# Fitting a minibinder to an SMI1/KNR4 family protein

How do you get a small protein to settle on a surface that is partly charged, partly greasy and partly polar loop? Nonpolar side chains gain from being covered, but any charge or backbone group buried along with them loses its water and needs a new partner. That was the problem posed by our site, on an SMI1/KNR4 family protein from Synechococcus elongatus.

Here is the target: MTDWIENIRAFVEQPEPRFLCSGIGGFREEKKFVARVNNYLHRPPSNEEIKRLKSTTEEPLPEDFLEFYSRFNGITLYQDSRLNTSGFAAVGIYIAPVSDWERLQEEFQAWLELISDEDDDSDWFENALVFGEVPNSGNYFFLSLSGSKKGKIIYFSHDGLEFEEYASGFTEFLDKITLNPAKVLYDLGCYTRYTDGNTDIQWIPESYASGDDPI

And here is the starting binder, a helical protein of 73 residues: MTKKELKKLYLELYFELRGVLIKERAEEVFEIADNGGDKKKIQLFFEENKEDFKASKKIAEIVAEIKKELNKE

Folding the sequences together gives this model.
């Protein structure tokens, strides 16, 4: 049996590939650039964070979710290495440490207040544990803890207030976000922060990936 | 526009501003949105940050839409 957590570690810790992205955080006239990205597993949670993890929700968390968080306090993928110079553009995937879940929940709740009471979308988020995001985008990953979506990983997009069943569980979610980086970034709409204004492609263009310019 | 639609514009502005302003300044928009969009506070915020808003057409469009709504009263 393959250790699925070890597969994630192997993906993160490989010395290559480096993923190159144009960081365009909504700027129309932002020049094209190629940026290196960071992938890293967060350090293991503290004993206090493990206790919080087990007591955060009334419903039991799935075993694979607990297993991952017992070893790593989240994961950062495809982080724009230029954060200090261009601000926090929407980039990558952030699976948050337990201590940061409250912030994600508060931000997600602000979007939920825009959903009409006549809307049948409540099945998507009735009991939601918001554990991840595409940073600075208003888009979130959450684990559904009850209802028809129980156990599933849901992707929320603030544009249109849309929900998508992204994965059937946390193991599949981690596999999906590491299998094909260009496809993941395309599917999650990360391209809206990385357009060069002259391209219709919504993944890391090969022309940008061939650039080796340190940023 | 409805109150919810206006709040959506404030939230969209907040997330766009996180890319151009320091965190503390961008978070002022979030507070304004929670308080129903206090006209004096948002107008002061827009004036204080107008040069930074010129860096993004998306930000400028959102700001213009909010200003239009505020001037209906």
């Amino acid at each position: 049996m393959t250790d699925w957590i070890e597969n994630i570690r192997a993906f993160v810790e490989q010395p290559e590939p480096r993923f190159l992205c144009s960081g365009i955080g909504g700027f129309r006239e932002e020049k094209k650039f190629v940026a290196r990205v960071n992938n890293y597993l967060h350090r293991p949670p503290s004993n206090e964070e493990i206790k919080r993890l087990k007591s955060t929700t009334e419903e039991p968390l799935p075993e694979d979710f607990l297993e991952f968080y017992s070893r790593f306090n989240g994961i950062t993928l495809y982080q724009d290495s230029r954060l200090n110079t261009s601000g926090f553009a929407a980039v990558g995937i952030y699976i948050a440490p337990v201590s940061d879940w409250e912030r994600l929940q508060e931000e997600f709740q602000a979007w939920l207040e825009l959903i009409s009471d006549e809307d049948d979308d409540s099945d998507w988020f009735e009991n939601a544990l918001v554990f991840g995001e595409v940073p600075n985008s208003g888009n979130y990953f959450f684990l559904s803890l009850s209802g028809s979506k129980k156990g599933k990983i849901i992707y929320f997009s603030h544009d249109g207030l849309e929900f998508e069943e992204y994965a059937s569980g946390f193991t599949e979610f981690l596999d999906k976000i590491t299998l094909n980086p260009a496809k993941v970034l395309y599917d999650l709409g990360c391209y809206t922060r990385y357009t060069d204004g002259n391209t219709d492609i919504q993944w890391i263009p090969e022309s940008y990936a061939s650039g080796d310019d340190p940023i | 526009m409805t109150k919810k639609e206006l709040k959506k514009l404030y939230l969209e502005l907040y997330f766009e501003l996180r890319g151009v302003l320091i965190k503390e300044r961008a978070e002022e928009v979030f507070e304004i949105a929670d308080n129903g969009g206090d006209k004096k506070k948002i107008q002061l915020f827009f004036e204080e940050n107008k040069e930074d808003f010129k860096a993004s057409k998306k930000i400028a469009e959102i700001v213009a839409e909010i200003k239009k709504e505020l001037n209906k009263e």

Nothing was measured in a lab; the structures were predicted, and every effect was judged from those predictions. A script chose the replacements, always in the binder, and each design was compared with the best so far, which I'll call the reference. Our initial reference, the starting binder, had no reliable placement on the target.

## Design 1: R18E and K58Y

We began with Arg18 in the binder's first helix turned to glutamate, and Lys58 in its fourth to tyrosine. Neither original residue had contacts we could trust. The pair was predicted to weaken binding. The binder's position stayed uncertain, so I can offer no structural reason, and the reference stood.

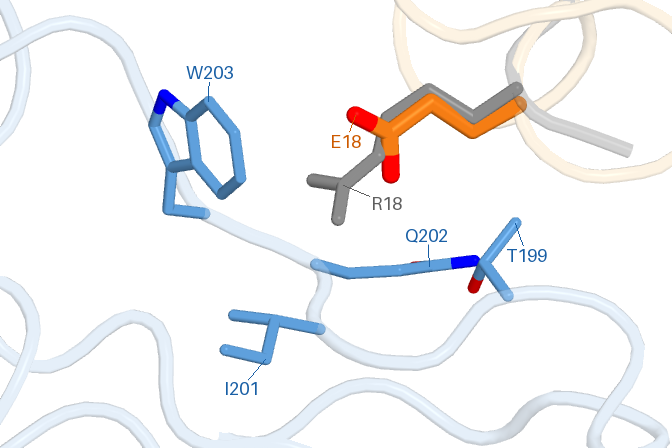
R18E near target Thr199, Ile201, Gln202 and Trp203, with the old binder laid onto the new pose and, as in all close-ups, the old side chain gray, the new one orange and target residues blue. Dashes in these pictures mark polar contacts in a single prediction; the discussion ignores those that don't recur across predictions.

## Design 2: F15R and K57L

Here the first helix traded an aromatic ring for a positive charge, while the fourth traded a positive charge for leucine. Phe15 and Lys57 had no known partners. This combination was predicted to be deleterious and was dropped. Again, no dependable complex emerged to explain why.

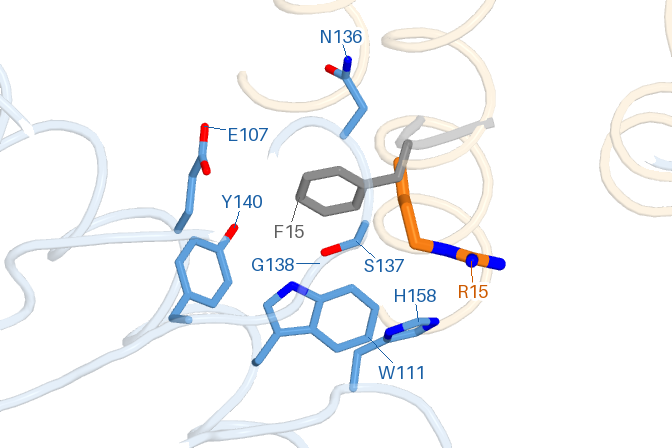
F15R with target residues including Glu107, Trp111, Asn136 and Ser137.

## Design 3: K57E

What about reversing the charge of Lys57, still without a known partner, and changing nothing else? That was predicted to weaken binding, and lysine stayed. Perhaps the fourth helix preferred a positive charge here, but with neither binder reliably placed, that is only a guess.

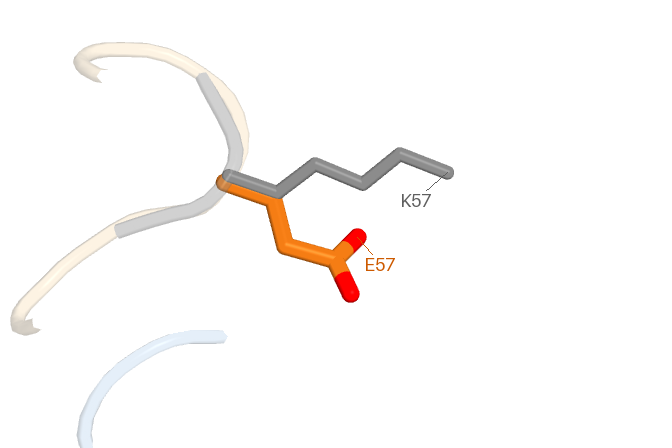
K57E, with the old binder laid onto the new pose and no target residue close enough to be drawn.

## Design 4: K8D and E16L

Both replacements fell in the first helix, where the contacts of Lys8 and Glu16 were undefined. Together they were predicted to be deleterious, so we kept neither. Aspartate is generally a poor helix former, which may have mattered, although the docking remained too uncertain to say.

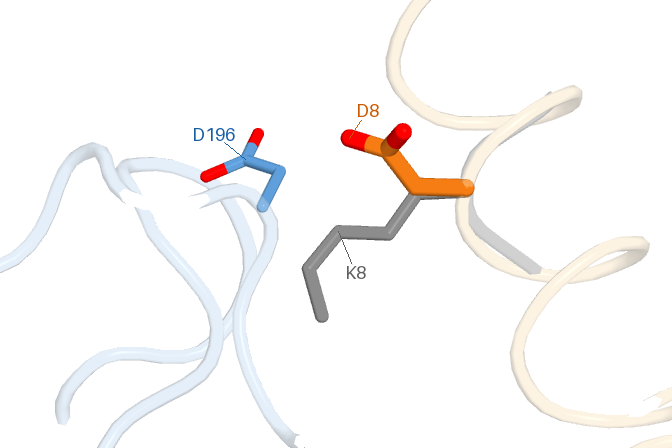
K8D near target Asp196, with the old binder laid onto the new pose.

## Design 5: L11W

Next, Leu11 in the first helix, with no established contacts, grew into a tryptophan. The larger residue was predicted to weaken binding, and leucine was retained. Extra nonpolar area helps only where there is room for it, and this design gave no credible complex in which to check the fit.

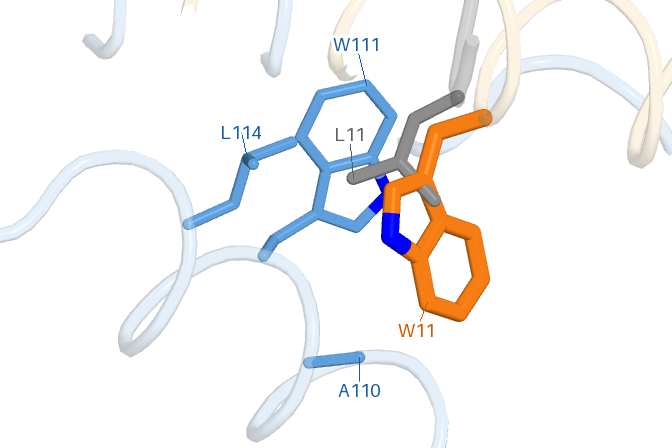
L11W with target Ala110, Trp111 and Leu114.

## Design 6: F15N and F30S

This design exchanged two phenylalanines, in the first and second helices, for small polar residues. What either ring touched was unknown. The change was predicted to be deleterious and was set aside. Losing so much nonpolar surface could have been costly, but the binder was still unplaced and the two effects could not be separated.

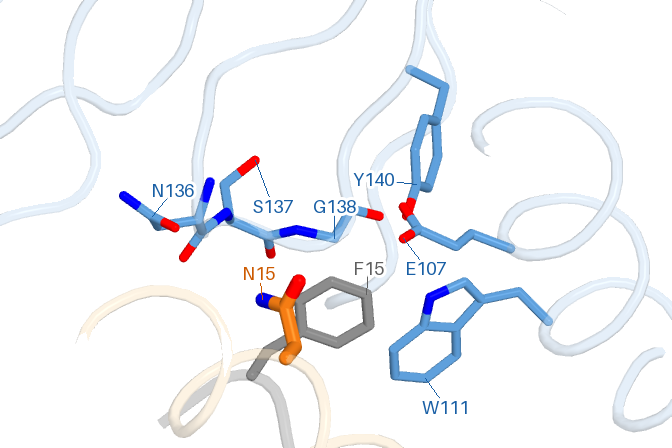
F15N with target residues including Trp111, Asn136, Ser137 and Gly138.

## Design 7: L11A and E12Y

Now Leu11 shrank to alanine and its neighbor Glu12 became tyrosine, neither having had an identifiable partner. Shifting bulk along the first helix in this way was predicted to weaken binding. There were no trustworthy new contacts to interpret, and the starting binder remained the reference.

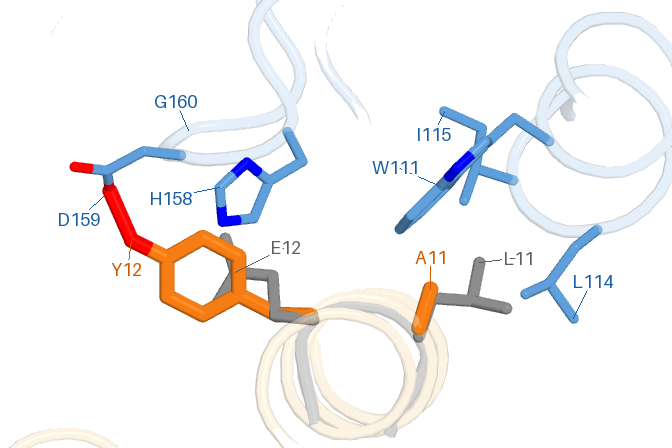
L11A and E12Y near target Trp111, Leu114, Ile115 and His158, with the old binder laid onto the new pose.

## Design 8: K8Y and F15N

Lys8 became tyrosine and Phe15 became asparagine, two turns apart on one face of the first helix. Neither had a defined contact beforehand. This pair was predicted to strengthen binding, and it became the reference.

We now had a complex worth reading. The binder's Tyr8 lay against target Trp111 and Leu114 and hydrogen-bonded to the backbone of His158. Its Asn15 rested on target Asn136 and Ser137, with a hydrogen bond to the Ser137 backbone. Tyrosine plausibly suited a greasy patch with a polar rim, and asparagine an exposed loop. Recall, though, that F15N also appeared in design 6. Its companion evidently mattered, and neither replacement was tested alone.

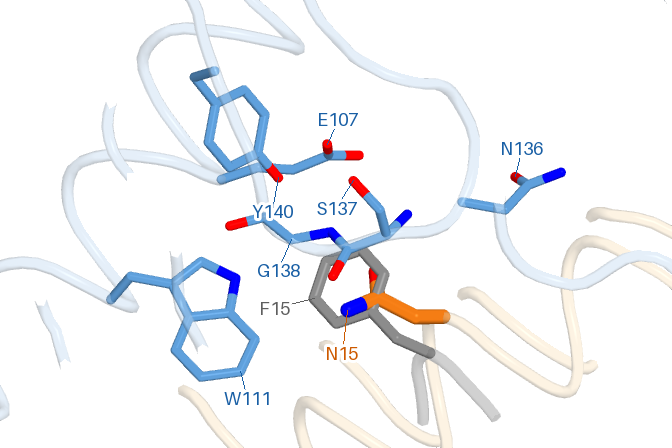
F15N with target residues including Glu107, Trp111, Asn136 and Ser137.

## Design 9: E12P and R18E

In the new reference, the binder's Glu12 only grazed target Trp111 and His158. Its Arg18 formed a salt bridge with target Glu107, close to the like-charged Arg103. Putting proline and glutamate in their places was predicted to weaken binding greatly, and we kept neither. The binder lost its defined position. Proline probably disturbed the helix, and Glu18 would have faced another acid, so either could have been responsible.

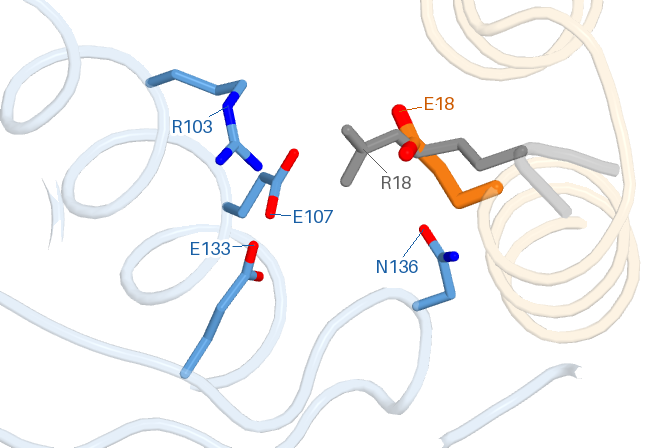
R18E near target Arg103, Glu107, Glu133 and Asn136, with the variant laid onto the earlier design's pose.

## Design 10: Y8N and V20G

Tyr8, which covered target Trp111 and Leu114 and reached the His158 backbone, became asparagine. Val20, which just brushed target Gly87, became glycine. The result was predicted to be strongly deleterious and was discarded. No reliable docking survived. Asparagine likely lacked the ring's area and reach, although glycine may also have loosened the end of the first helix.

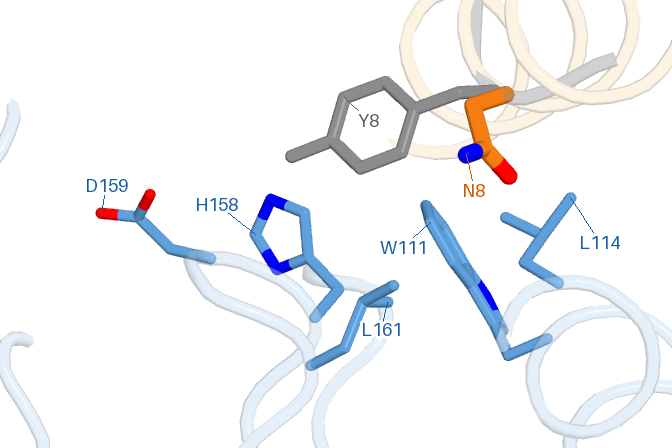
Y8N near target Trp111, Leu114, His158, Asp159 and Leu161, with the variant laid onto the earlier design's pose.

## Design 11: E12P and F30N

Proline again replaced Glu12, with its glancing contact to target Trp111 and His158. Alongside it, asparagine replaced Phe30, which sat against target Glu107 and Ala110. Binding was predicted to weaken sharply, so the reference held. The binder's placement became uncertain once more. Removing the ring presumably cost packing, but the proline alone might have been enough.

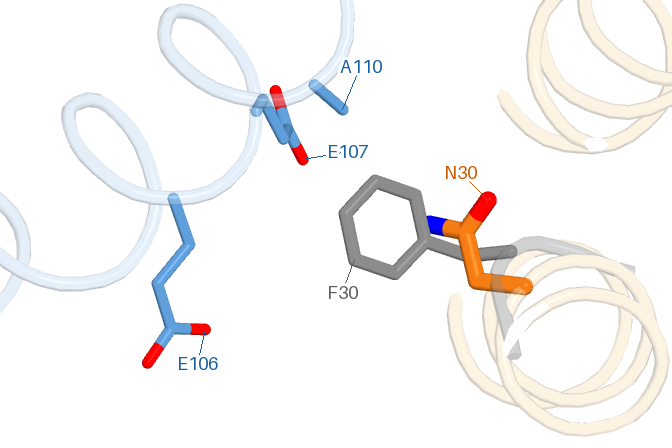
F30N near target Glu106, Glu107 and Ala110, with the variant laid onto the earlier design's pose.

## Design 12: E16F and R18L

Here two charged residues of the first helix turned hydrophobic. Glu16 had no persistent target contact, while Arg18 was paired with target Glu107 near Arg103. This design was predicted to be highly deleterious and went no further. It, too, lacked a dependable placement. Leucine cannot form a salt bridge, which is a reasonable explanation, though Phe16 may have shared the blame.

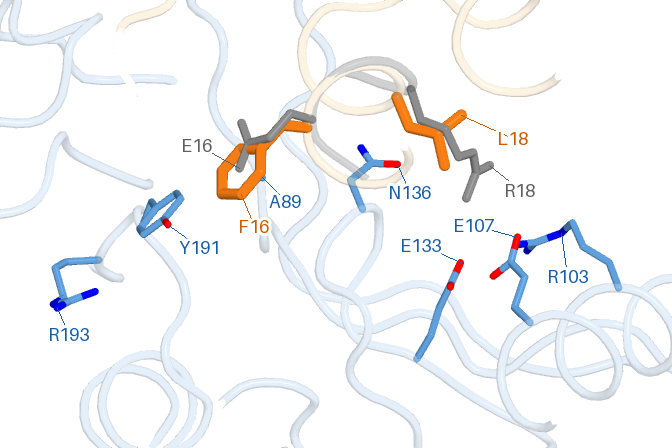
R18L and E16F with target residues including Arg103, Glu107, Asn136 and Tyr191.

## Design 13: F30W and K58R

Phe30, lying on target Glu107 and Ala110, became tryptophan. Lys58, which made no lasting contact with the target, became arginine. The pair was predicted to strengthen binding greatly, and both were carried into a new reference.

Trp30 kept the old contacts and extended to target Glu106, while Arg58 still had no steady partner. Elsewhere, the binder's Leu21, in a loop, came to rest on target Asn84. I suspect the broader ring better covered the small alanine and the nonpolar stems of the glutamates. That would fit the predicted losses with serine and asparagine here, but F30W was never isolated from K58R.

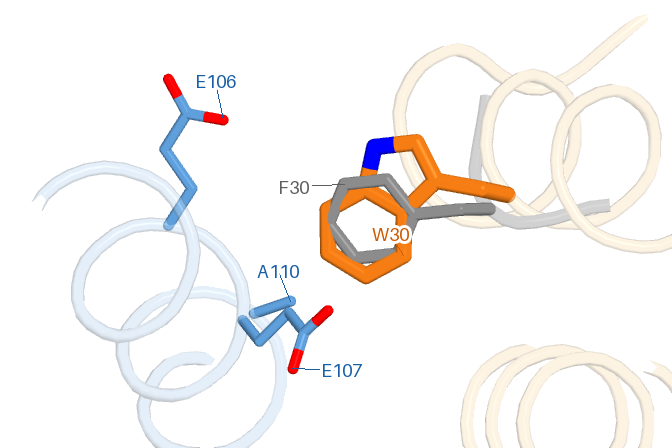
F30W with target Glu106, Glu107 and Ala110.

## Design 14: D34M

One turn along the second helix from Trp30, Asp34 had no stable contact with the target. Replacing it with methionine was predicted to be beneficial, and this became the reference. Met34 now leaned on target Ala110. Because it was a single replacement, we can credit it directly. The flexible nonpolar chain probably added cover over the alanine, and removing a negative charge near an acidic target helix may also have helped.

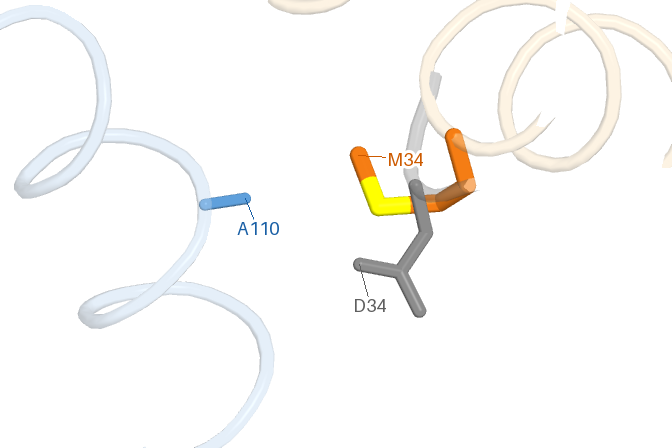
D34M with target Ala110.

## Design 15: R18K

Would any positive charge do at position 18? Lysine replaced the arginine that bridged to target Glu107 beside Arg103. This was predicted to weaken binding, so arginine stayed. Lys18 kept both the salt bridge and the like-charged neighbor, which means the contacts did not explain the loss. Arginine's longer reach and broad, flat head may have given a better geometry.

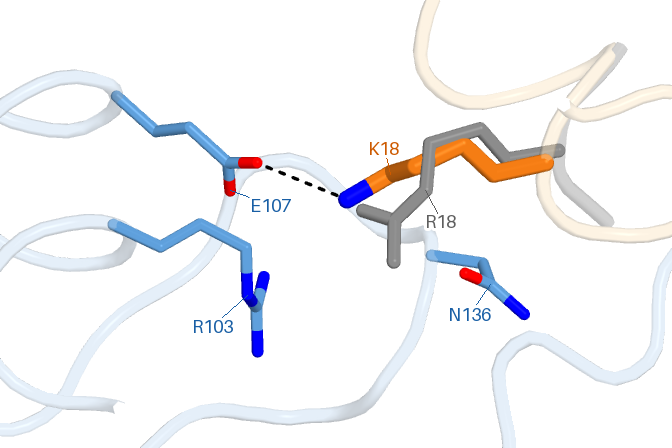
R18K with target Arg103, Glu107 and Asn136.

## Design 16: E69V

Glu69, late in the fourth helix and without a regular target partner, became valine. The replacement was predicted to be neutral and was not adopted. Val69 made no steady contact either, as we might expect away from the interface. The binder's Lys7 did pick up a contact with target Ala110, to no clear benefit.

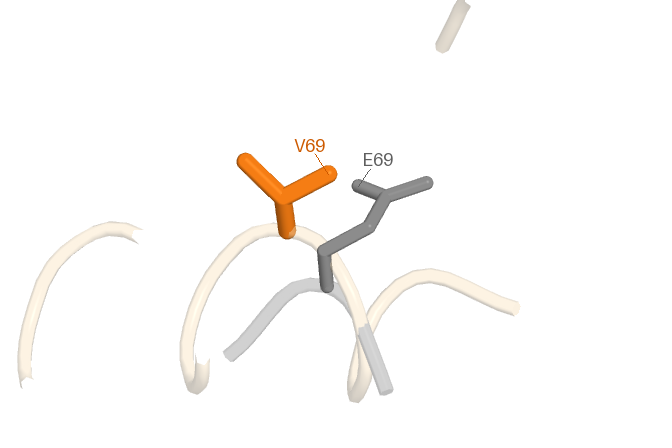
E69V, with no target residue close enough to be drawn.

## Design 17: T2L and K7M

Thr2, in the binder's opening loop, had no consistent contact and became leucine. Lys7, which formed a salt bridge with target Glu113 and lay along Leu114, became methionine. Together they were predicted to be deleterious, and the reference was unchanged.

Leu2 found no steady partner. Met7 touched target Ala110, Glu113 and Leu114, but the salt bridge was gone, as was the hydrogen bond from the binder's Tyr8 to the His158 backbone. The added packing apparently did not repay those polar losses, although T2L may have contributed.

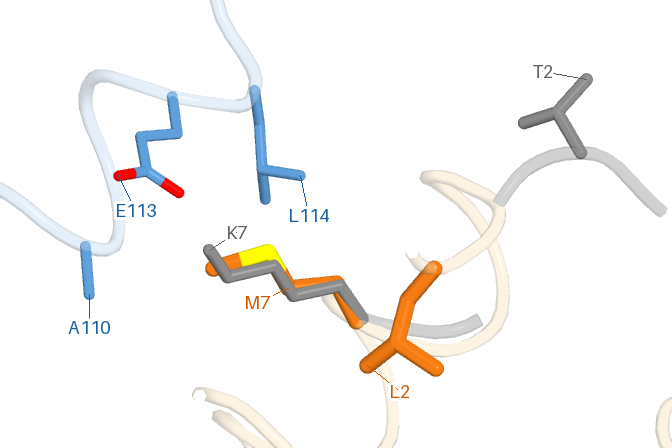
K7M and T2L with target Ala110, Glu113 and Leu114.

## What this target wants from a binder

The best overall was design 14, carrying K8Y, F15N, F30W, D34M and K58R. It had a confidently modelled interface and was predicted to bind far better than the start.

Here is its sequence: MTKKELKYLYLELYNELRGVLIKERAEEVWEIAMNGGDKKKIQLFFEENKEDFKASKRIAEIVAEIKKELNKE

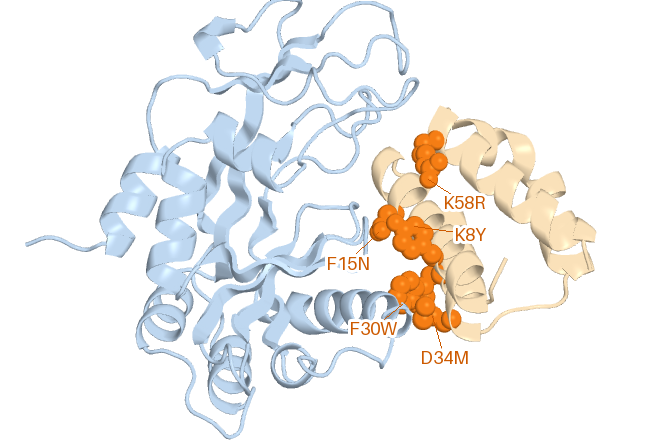
The whole final complex, with the target pale blue, the binder pale orange and side chains that differ from the start as orange spheres.

The predictions favored two binder helices covering the target stretch from Glu106 to Leu114. On the first, they favored a hydrogen-bonding aromatic at position 8, where tyrosine met target Trp111, Leu114 and His158. Position 11 suited a medium hydrophobic residue, leucine, against target Ala110 and Trp111. A small polar residue fitted position 15, with asparagine resting on target Asn136, although its Ser137 hydrogen bond was no longer evident. On the second helix, a broad ring at 30 and a flexible nonpolar chain at 34 converged on target Ala110.

Around that center, the predictions favored partners for the target's acids: binder Lys7 for Glu113, and Arg18, in preference to lysine, for Glu107. The binder's Tyr14 also hydrogen-bonded to target Glu107, while Lys4 lay on target Leu114 and Leu21 on target Asn84, though none of these three was varied.

They argued against proline within the first helix, small polar residues at 8 or 30, and giving up the positive charges at 7 or 18. Those warnings came from paired replacements, so hold them loosely. What the predictions favored overall was covering the target's nonpolar patch while leaving its charges and backbone a polar partner.